Editing a nanobody against an OST-HTH/LOTUS domain protein

The site on this target, an OST-HTH/LOTUS domain-containing protein from Sphingomonadaceae, posed a problem of mixed chemistry. Exposed leucines lay among serines and charges of both signs, spread over helices, strands and loops. A binder had to cover the nonpolar patches without leaving the polar groups beside them short of partners.

Target sequence: MKKPPTAAVPLIRTALAQLDDLDSWHSLGAVGSRLNVLLSDFDPRTYGCSKLLSLIEKSGAFNVRRDDLRVYIRPKKD

Starting nanobody: QVQLVESGGGSVQAGGSLRLSCVASGDTFSIEAMGWFRQAPGKEREGVAALYPESGDTYYADSVKGRFTVSLDNAKNTVYLQMNSLKPEDTALYYCAAVLKSDNSEFYIDNVDYWGQGTQVTVSA

Structure prediction before any mutation:
């Protein structure tokens, strides 16, 4: 049973908030690690995605910055 | 299934050079990107260098640009990392990594599908 990508947004926002400043750019690796702490069976495939970055982008709720071999995310402003 | 085996790590004085090798075996046709990550004690694992075999494109972390070169020998399914002008801050466990073709095949840590065991590089002052 698969959830839409938007269903992951509250969990991802919670992970960002626990990495200190919700509105800062956070590394994708740090977000992924925090998500696994929050939900030990977290898996992008629950949301129809094979990769965390795909889930983040398809959710539509986060800005993504790419800097060579690093990826950073933060919430979009509403 | 993909297996990655690194070699070439060791100890060297600052200013020295080392060459790491990573031999890929198994379903190597599914690989979109290969490259290297490293992790120093107490730090996050970080990307070092990436190579996309089909395009030949390469990418490097700012901290290693001009000193490290990633390359591929297609005949041997081997990716190399030539590390020159080594510094103590390059001390880390170096991991070969492969990203398979998928809905996102960019060479970032959360996209990595297969990891090698890691090979230690130690650079003394």
């Amino acid at each position: 049973m698969k959830k839409p990508p938007t269903a992951a947004v509250p969990l991802i926002r919670t992970a960002l908030a626990q990495l200190d400043d919700l509105d800062s750019w956070h590394s994708l690796g740090a977000v992924g690690s925090r998500l696994n702490v929050l939900l030990s069976d977290f898996d992008p495939r629950t949301y129809g995605c094979s990769k965390l970055l795909s889930l983040i982008e398809k959710s539509g709720a986060f800005n993504v910055r790419r800097d060579d071999l690093r990826v950073y995310i933060r919430p979009k402003k509403d | 299934q993909v297996q990655l085996v690194e070699s070439g790590g060791g100890s060297v004085q600052a200013g020295g050079s080392l060459r790491l090798s990573c031999v890929a075996s198994g379903d190597t046709f599914s690989i979109e990107a290969m490259g290297w990550f490293r992790q120093a004690p107490g730090k996050e694992r970080e990307g070092v260098a990436a190579l996309y075999p089909e395009s030949g494109d390469t990418y490097y972390a700012d901290s290693v640009k001009g000193r490290f070169t990633v390359s591929l020998d297609n005949a041997k399914n081997t990716v190399y990392l030539q590390m020159n002008s080594l510094k103590p801050e390059d001390t880390a466990l170096y991991y070969c990594a492969a990203v398979l073709k998928s809905d996102n095949s960019e060479f970032y840590i959360d996209n990595v599908d297969y990891w090698g065991q890691g090979t230690q590089v130690t650079v003394s002052a």

All structures and binding effects described here were computed, and none was measured at the bench. Numbering runs sequentially along each chain and follows no antibody scheme.

The starting nanobody reached the target mainly through CDR3, which met Leu28, Ser50, Lys51, Leu53, Ser54, Arg66 and the stretch from Leu69 to Val71. In the binder's framework, Glu46 formed a salt bridge with target Arg70, and Asp62 lay near the like-charged target Asp68. Each candidate was one edit to the incumbent, the best design up to that point.

Candidate 1. The edit D103E lengthened a CDR3 aspartate that lay against target Ser50 and hydrogen-bonded to its backbone and to the Ser50 and Ser54 side chains. Predicted affinity was lower, and the starting design remained the incumbent. The variant could not be placed on the target with confidence. Since the charge was unchanged, the extra methylene probably pushed the carboxylate out of register with its partners.

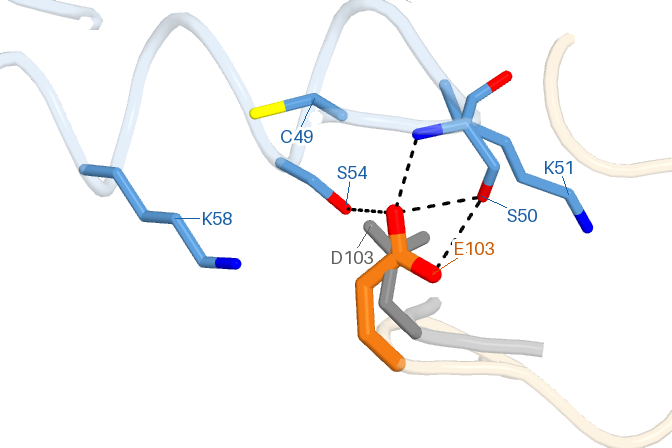
D103E is shown with the old side chain in gray, the new one in orange, and target Cys49, Ser50, Lys51, Ser54 and Lys58 in blue. In every panel, a dashed line is a polar contact in that particular model; the description keeps to bonds found in a majority of the models.

Candidate 2. Y59N replaced a CDR2 tyrosine that only grazed target Leu69. Predicted binding was stronger, and this candidate became the incumbent. Asn59 rested against Leu69 more fully than the ring had. The smaller side chain may have let the leucine settle closer to the nanobody.

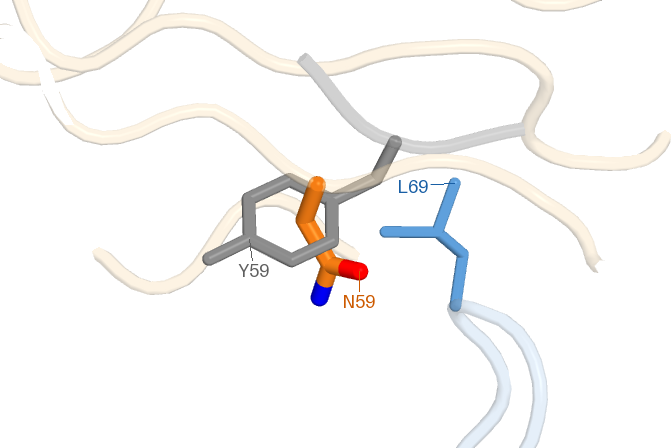
Y59N is shown beside target Leu69.

Candidate 3. In CDR3, E106Q neutralized a glutamate that formed a salt bridge with target Arg66 but also sat near target Glu57. Predicted affinity fell sharply, so the edit was dropped. No reliable bound arrangement emerged. Glutamine kept the shape while removing the charge, which suggested that attraction to Arg66 outweighed any repulsion from Glu57.

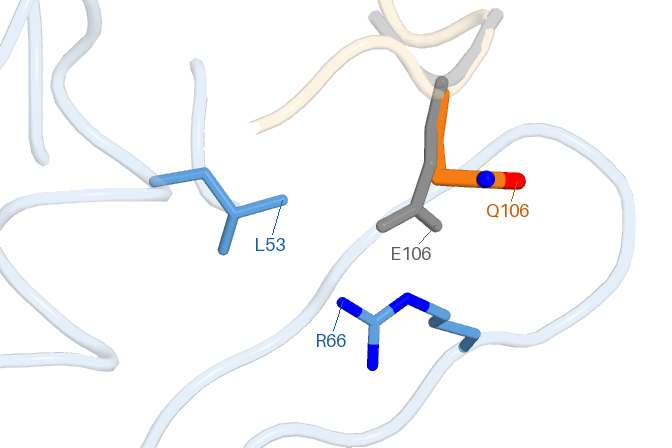
E106Q appears with target Leu53 and Arg66.

Candidate 4. A50M put a long, flexible side chain on a CDR2 alanine that made only glancing contact with target Leu69. The result was much weaker predicted binding, and the incumbent stood. The modelled complex was too uncertain to interpret. Methionine often suits a leucine neighbor, but this position may have had room for little beyond a methyl group.

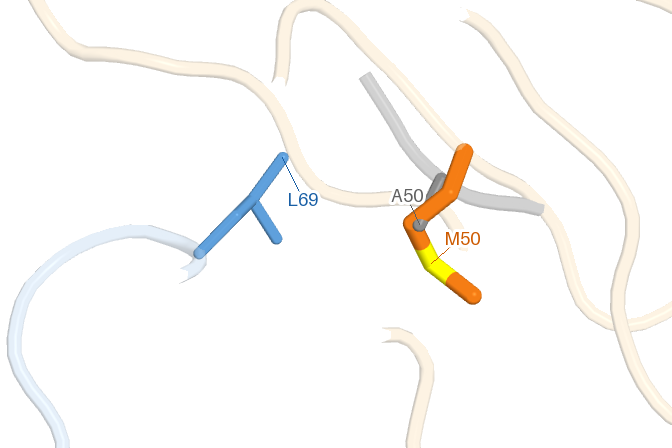
A50M is drawn next to target Leu69.

Candidate 5. Asp113 of CDR3, which formed a salt bridge with target Lys51, became valine in D113V. Predicted affinity was far lower and the edit was discarded. The variant had no dependable placement on the target. A branched hydrocarbon offers nothing to an ammonium group, so the lost charge pair was the likely cause.

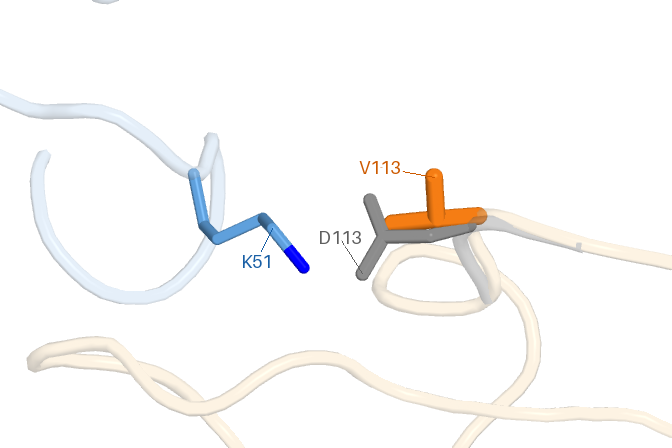
D113V, laid onto the earlier design's pose, is shown with target Lys51.

Candidate 6. D103N swapped the CDR3 carboxylate for an amide. In the incumbent, Asp103 nestled against target Ser50 and Ser54, hydrogen-bonding to both and to the backbone of Ser50 and Lys51. Predicted binding weakened greatly, and the aspartate stayed. No trustworthy complex was obtained. Asparagine has the right length but trades an acceptor oxygen for a donor and loses the charge. Taken with D103E, this suggested that both reach and charge mattered.

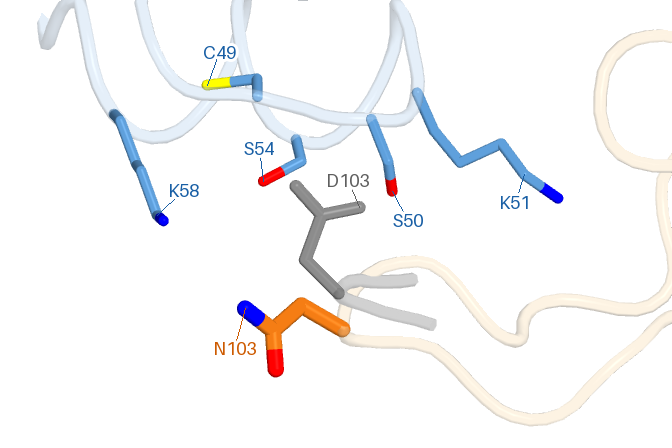
D103N, overlaid on the earlier design's pose, is shown with target Cys49, Ser50, Lys51, Ser54 and Lys58.

Candidate 7. N111D added a negative charge at a CDR3 asparagine that leaned on target Lys51 and hydrogen-bonded to it through the binder's backbone. Predicted affinity came out much lower, leaving the incumbent in place. The binding geometry was uncertain, and the earlier contacts did not explain the loss. An acid near a lysine looked reasonable, but it may have crowded the binder's own Asp110 and Asp113 with like charge.

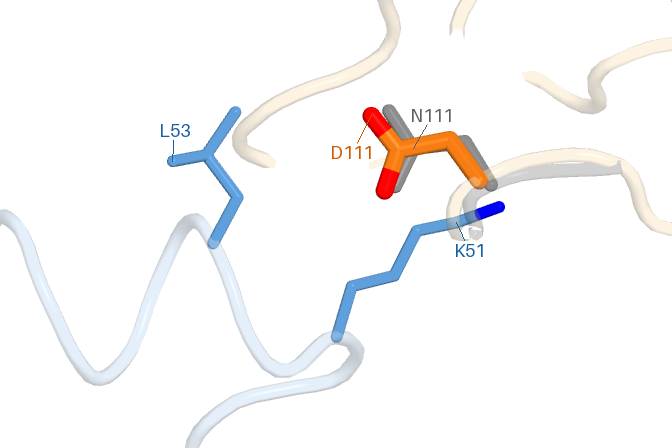
N111D is shown near target Lys51 and Leu53.

Candidate 8. F107L trimmed a CDR3 phenylalanine that just brushed target Leu69. Predicted affinity was higher, and the edit joined Y59N in a new incumbent. Leu107 hardly reached Leu69 either, but binder Phe37 and Ala50 now closed against it, and binder Ala61 met target Asp68. Binder Asp62, Tyr108 and Asp110 gave up contacts with target Asp68, Arg66 and Leu28, respectively. The benefit was probably indirect, with removal of the ring letting Leu69 seat against the nanobody's body.

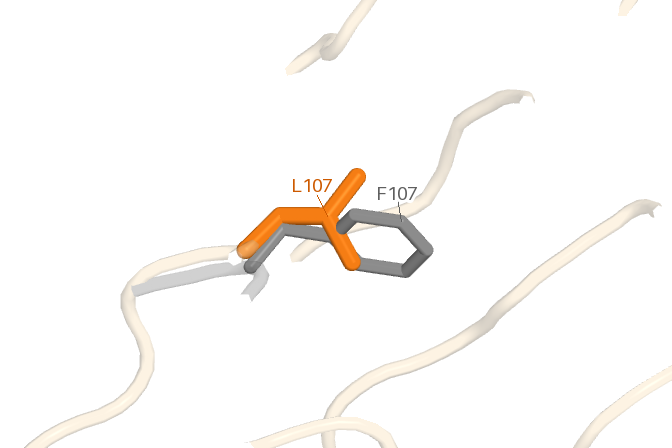
F107L is shown with no target residue close enough to be drawn.

Candidate 9. N104W placed a large indole at a CDR3 asparagine that touched target Lys51 and Leu53. Predicted binding was far weaker, and the edit was set aside. Trp104 kept those neighbors and also reached target Leu28 and Val71, while binder Asp110 gained a hydrogen bond to the Val71 backbone. However, binder Ala50, Ser102 and Tyr108 parted from target Leu69, Lys51 and Leu28, respectively. The bulky ring seemed to win its contacts by displacing better ones.

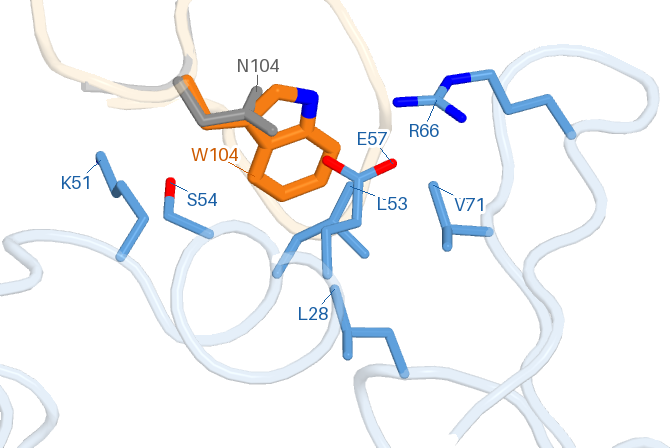
N104W is drawn among target Leu28, Lys51, Leu53, Ser54, Glu57, Arg66 and Val71.

Candidate 10. D113Q substituted a neutral, polar side chain for the CDR3 aspartate paired with target Lys51. A steep drop in predicted affinity followed, and Asp113 was retained. The variant found no convincing position on the target. Glutamine can hydrogen-bond to lysine, yet it fared poorly as valine had, which pointed to a need for the charge itself.

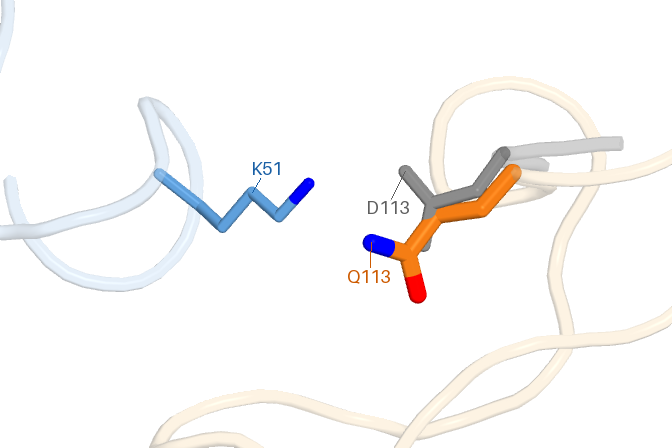
D113Q appears beside target Lys51.

Candidate 11. E106T exchanged the CDR3 glutamate bridging to target Arg66 for a short, branched alcohol. The incumbent held, since predicted binding was much weaker. How the variant would sit remained unresolved. Threonine and glutamine differ in shape but both lack the charge, so the missing salt bridge was the simplest explanation for both.

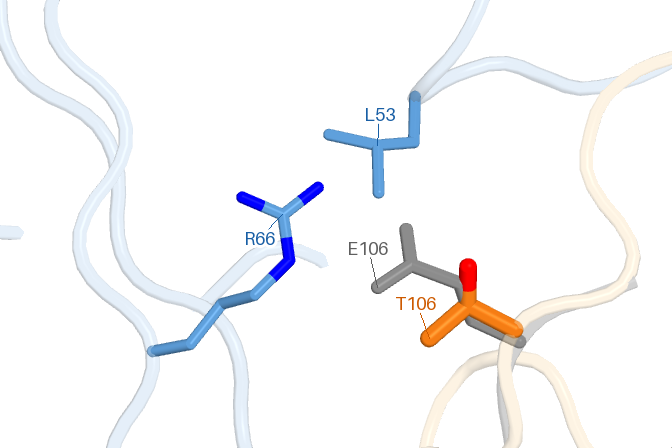
E106T is shown with target Leu53 and Arg66.

Candidate 12. I109P altered a CDR3 isoleucine that lay against target Arg70 and shared a backbone-to-backbone hydrogen bond with target Leu69. Predicted affinity was far lower, and the edit was not kept. Pro109 only skimmed Leu69. Binder Asn111 gained a backbone hydrogen bond to target Lys51, but binder Phe37 and Ala50 lost Leu69, and Ala61 lost target Asp68. Proline has no amide hydrogen and restricts the chain, so it likely broke the main-chain pairing that held this target loop in place.

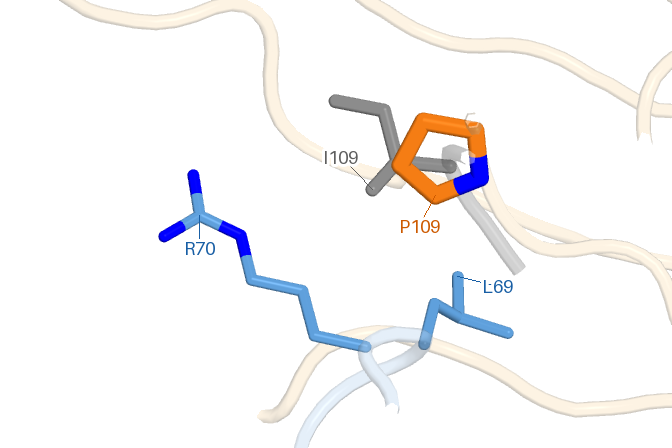
I109P is drawn with target Leu69 and Arg70.

Candidate 13. D110E extended a CDR3 aspartate that touched target Gly29 and hydrogen-bonded to its backbone. Weaker predicted binding left the incumbent unchanged. Glu110 preserved both interactions and added contact with target Leu28. Elsewhere, binder Asn104 lost target Leu53, and binder Asp62 moved away from the like-charged target Asp67. These mixed changes did not clearly explain the result, though the longer side chain may have nudged CDR3 aside.

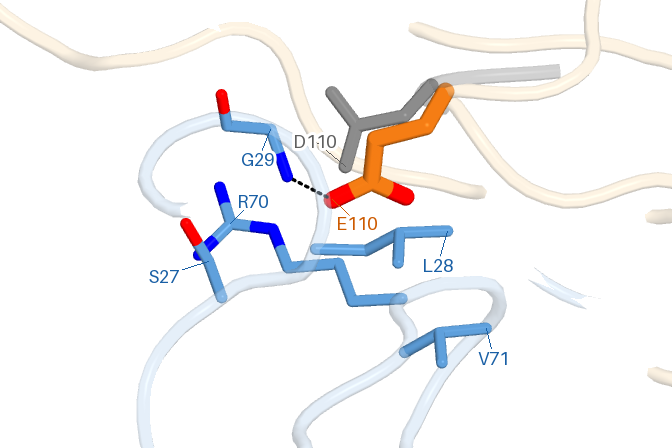
D110E is shown among target Ser27, Leu28, Gly29, Arg70 and Val71.

Candidate 14. A50P introduced proline at the CDR2 alanine that by now rested against target Leu69. Predicted affinity dropped a long way, and the alanine stayed. Pro50 still touched Leu69, and binder Asp110 picked up target Leu28, but binder Asn59 lost Leu69 and Ala61 lost target Asp68. Together with A50M, this suggested a snug position that tolerated neither extra bulk nor a constrained backbone.

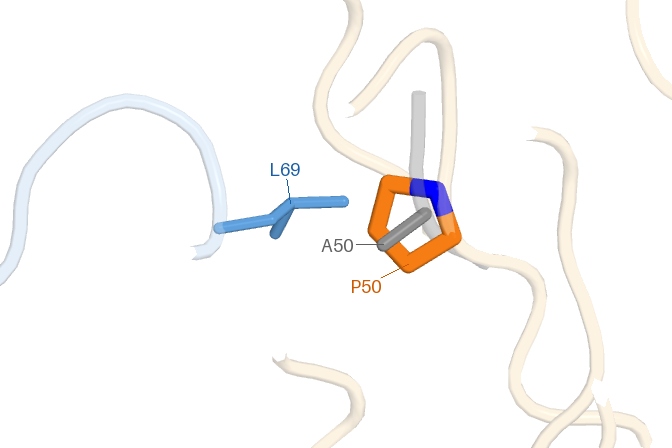
A50P appears next to target Leu69.

Candidate 15. N104D converted the CDR3 asparagine lying against target Lys51 and Leu53 into an acid. Predicted binding was much stronger, and the candidate took over as incumbent, carrying Y59N and F107L with it. Asp104 kept the same neighbors. Binder Glu106 now also lay along target Arg66, while binder Asn111 no longer leaned on Lys51. No new salt bridge appeared, but the added charge plausibly complemented Lys51 without the bulk that tryptophan had imposed.

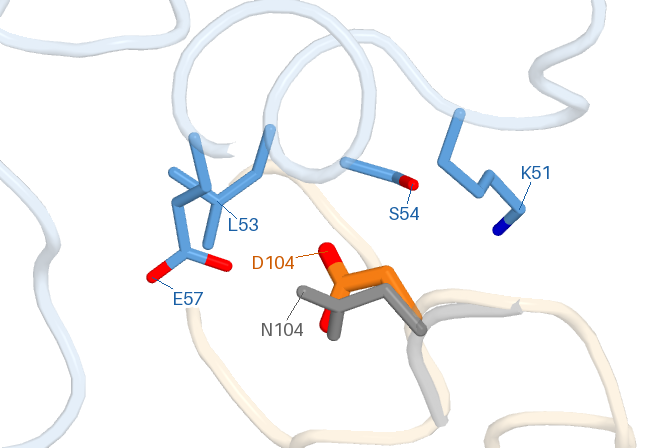
N104D is shown with target Lys51, Leu53, Ser54 and Glu57.

Candidate 16. D103L put a nonpolar side chain in place of the CDR3 aspartate hydrogen-bonded to target Ser50, Ser54 and the backbone of Ser50 and Lys51. Predicted affinity was much lower, so the incumbent was kept. The variant could not be positioned reliably. Leucine roughly mimics the branching of aspartate but presumably left those polar groups without a partner. Like the glutamate and asparagine variants, it lacked a short-reach carboxylate.

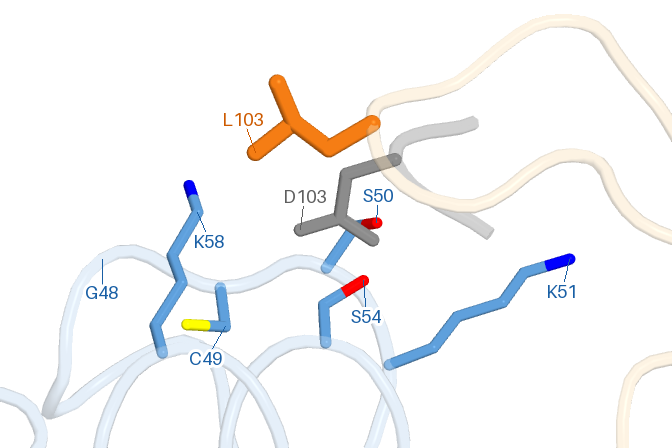
D103L is drawn among target Gly48, Cys49, Ser50, Lys51, Ser54 and Lys58.

Candidate 17. S102R installed a long, basic side chain at a CDR3 serine touching target Lys51. Predicted binding became far weaker, and the edit was rejected. Arg102 still met Lys51 but brought positive charge close to it. Binder Asp103 lost its close fit with target Ser50 and its hydrogen bonds to the Ser50 and Lys51 backbone. Repulsion and bulk probably combined to dislodge that neighbor.

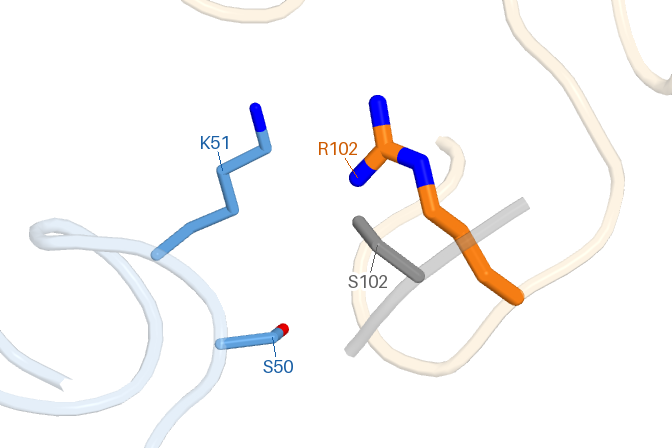
S102R is shown beside target Ser50 and Lys51.

Candidate 18. N111H placed an imidazole at the CDR3 asparagine, which now hydrogen-bonded to target Lys51. With predicted affinity far lower, the incumbent remained. His111 touched Lys51 and Leu53 and bonded to Lys51 through its backbone. Binder Asp104 and Tyr108 gained hydrogen bonds, but Asp104 approached the like-charged target Glu57, binder Ser102 left Lys51, and binder Asp103 lost its hold on the Lys51 backbone and its close fit with Ser54. Given N111D as well, the position seemed to need a compact, neutral amide.

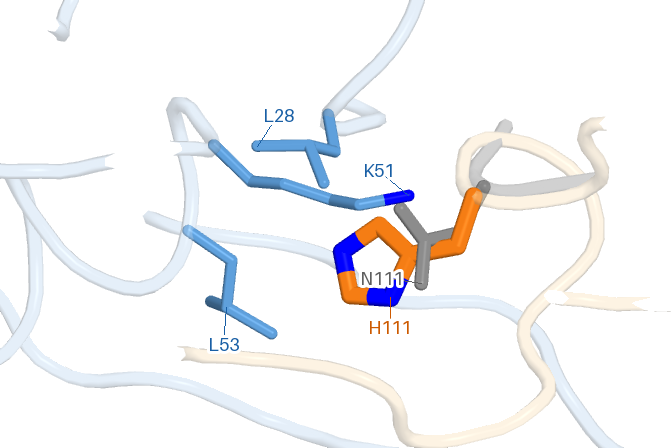
N111H appears with target Leu28, Lys51 and Leu53.

Candidate 19. S102G removed the side chain of the CDR3 serine resting on target Lys51. Predicted binding was much weaker, and the serine was retained. Gly102 made no persistent contact with the target, binder Asp103 eased away from target Ser54, and binder Tyr108 from target Arg70. Glycine may have loosened the loop. As arginine had also disturbed Asp103, serine appeared to be the right size to support it.

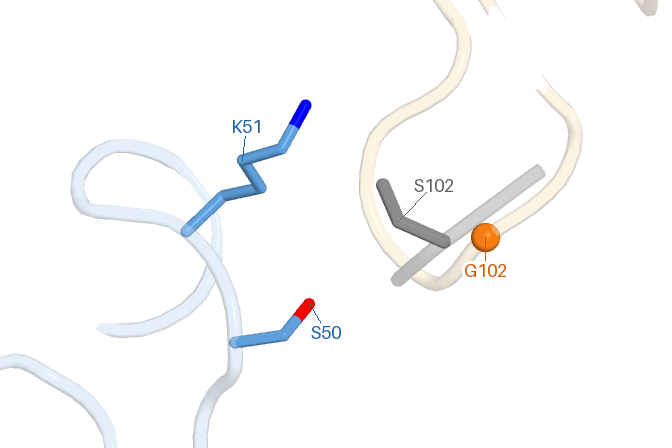
S102G is drawn near target Ser50 and Lys51.

The best design overall was candidate 15, combining Y59N, F107L and N104D. Its predicted affinity was far higher than that of the starting nanobody, and its interface was modelled with confidence.

Final sequence: QVQLVESGGGSVQAGGSLRLSCVASGDTFSIEAMGWFRQAPGKEREGVAALYPESGDTNYADSVKGRFTVSLDNAKNTVYLQMNSLKPEDTALYYCAAVLKSDDSELYIDNVDYWGQGTQVTVSA

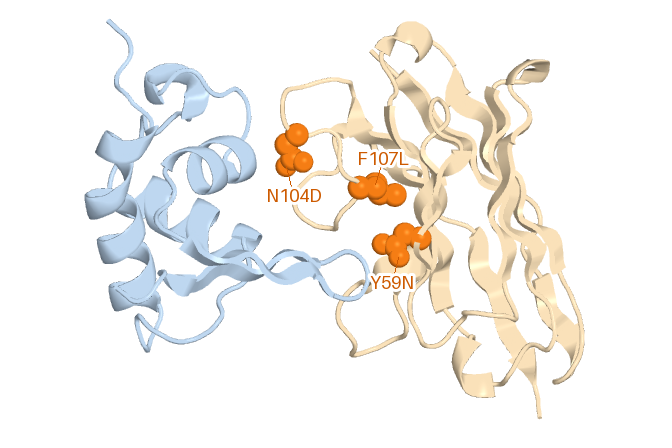
The whole final complex is shown with the target in pale blue, the binder in pale orange, and the side chains that differ from the start as orange spheres.

For this target, the predictions favored well-placed acids in CDR3: Asp103 at target Ser50 and Ser54, Asp104 and Asp113 at target Lys51, and Glu106 at target Arg66. At target Gly29, the short Asp110 was preferred to glutamate. Small, neutral polar residues, binder Ser102 and Asn111, completed the surroundings of Lys51.

Target Leu69 was best accommodated by binder Phe37, Ala50 and Asn59, with leucine preferred to phenylalanine at binder position 107 and Ile109 providing the backbone pairing. Binder Tyr108 covered target Leu28, Leu53, Leu69, Arg70 and Val71, and framework Glu44 and the Arg45 backbone engaged target Arg70, although none of these binder residues was tested by an edit.

The predictions argued against neutralizing the acids at binder positions 103, 106 and 113, or lengthening those at 103 and 110. They also disfavored proline at 50 or 109, glycine or arginine at 102, an acid at 111, and added bulk at 50, 104 or 111, even where the larger side chain reached more of the target.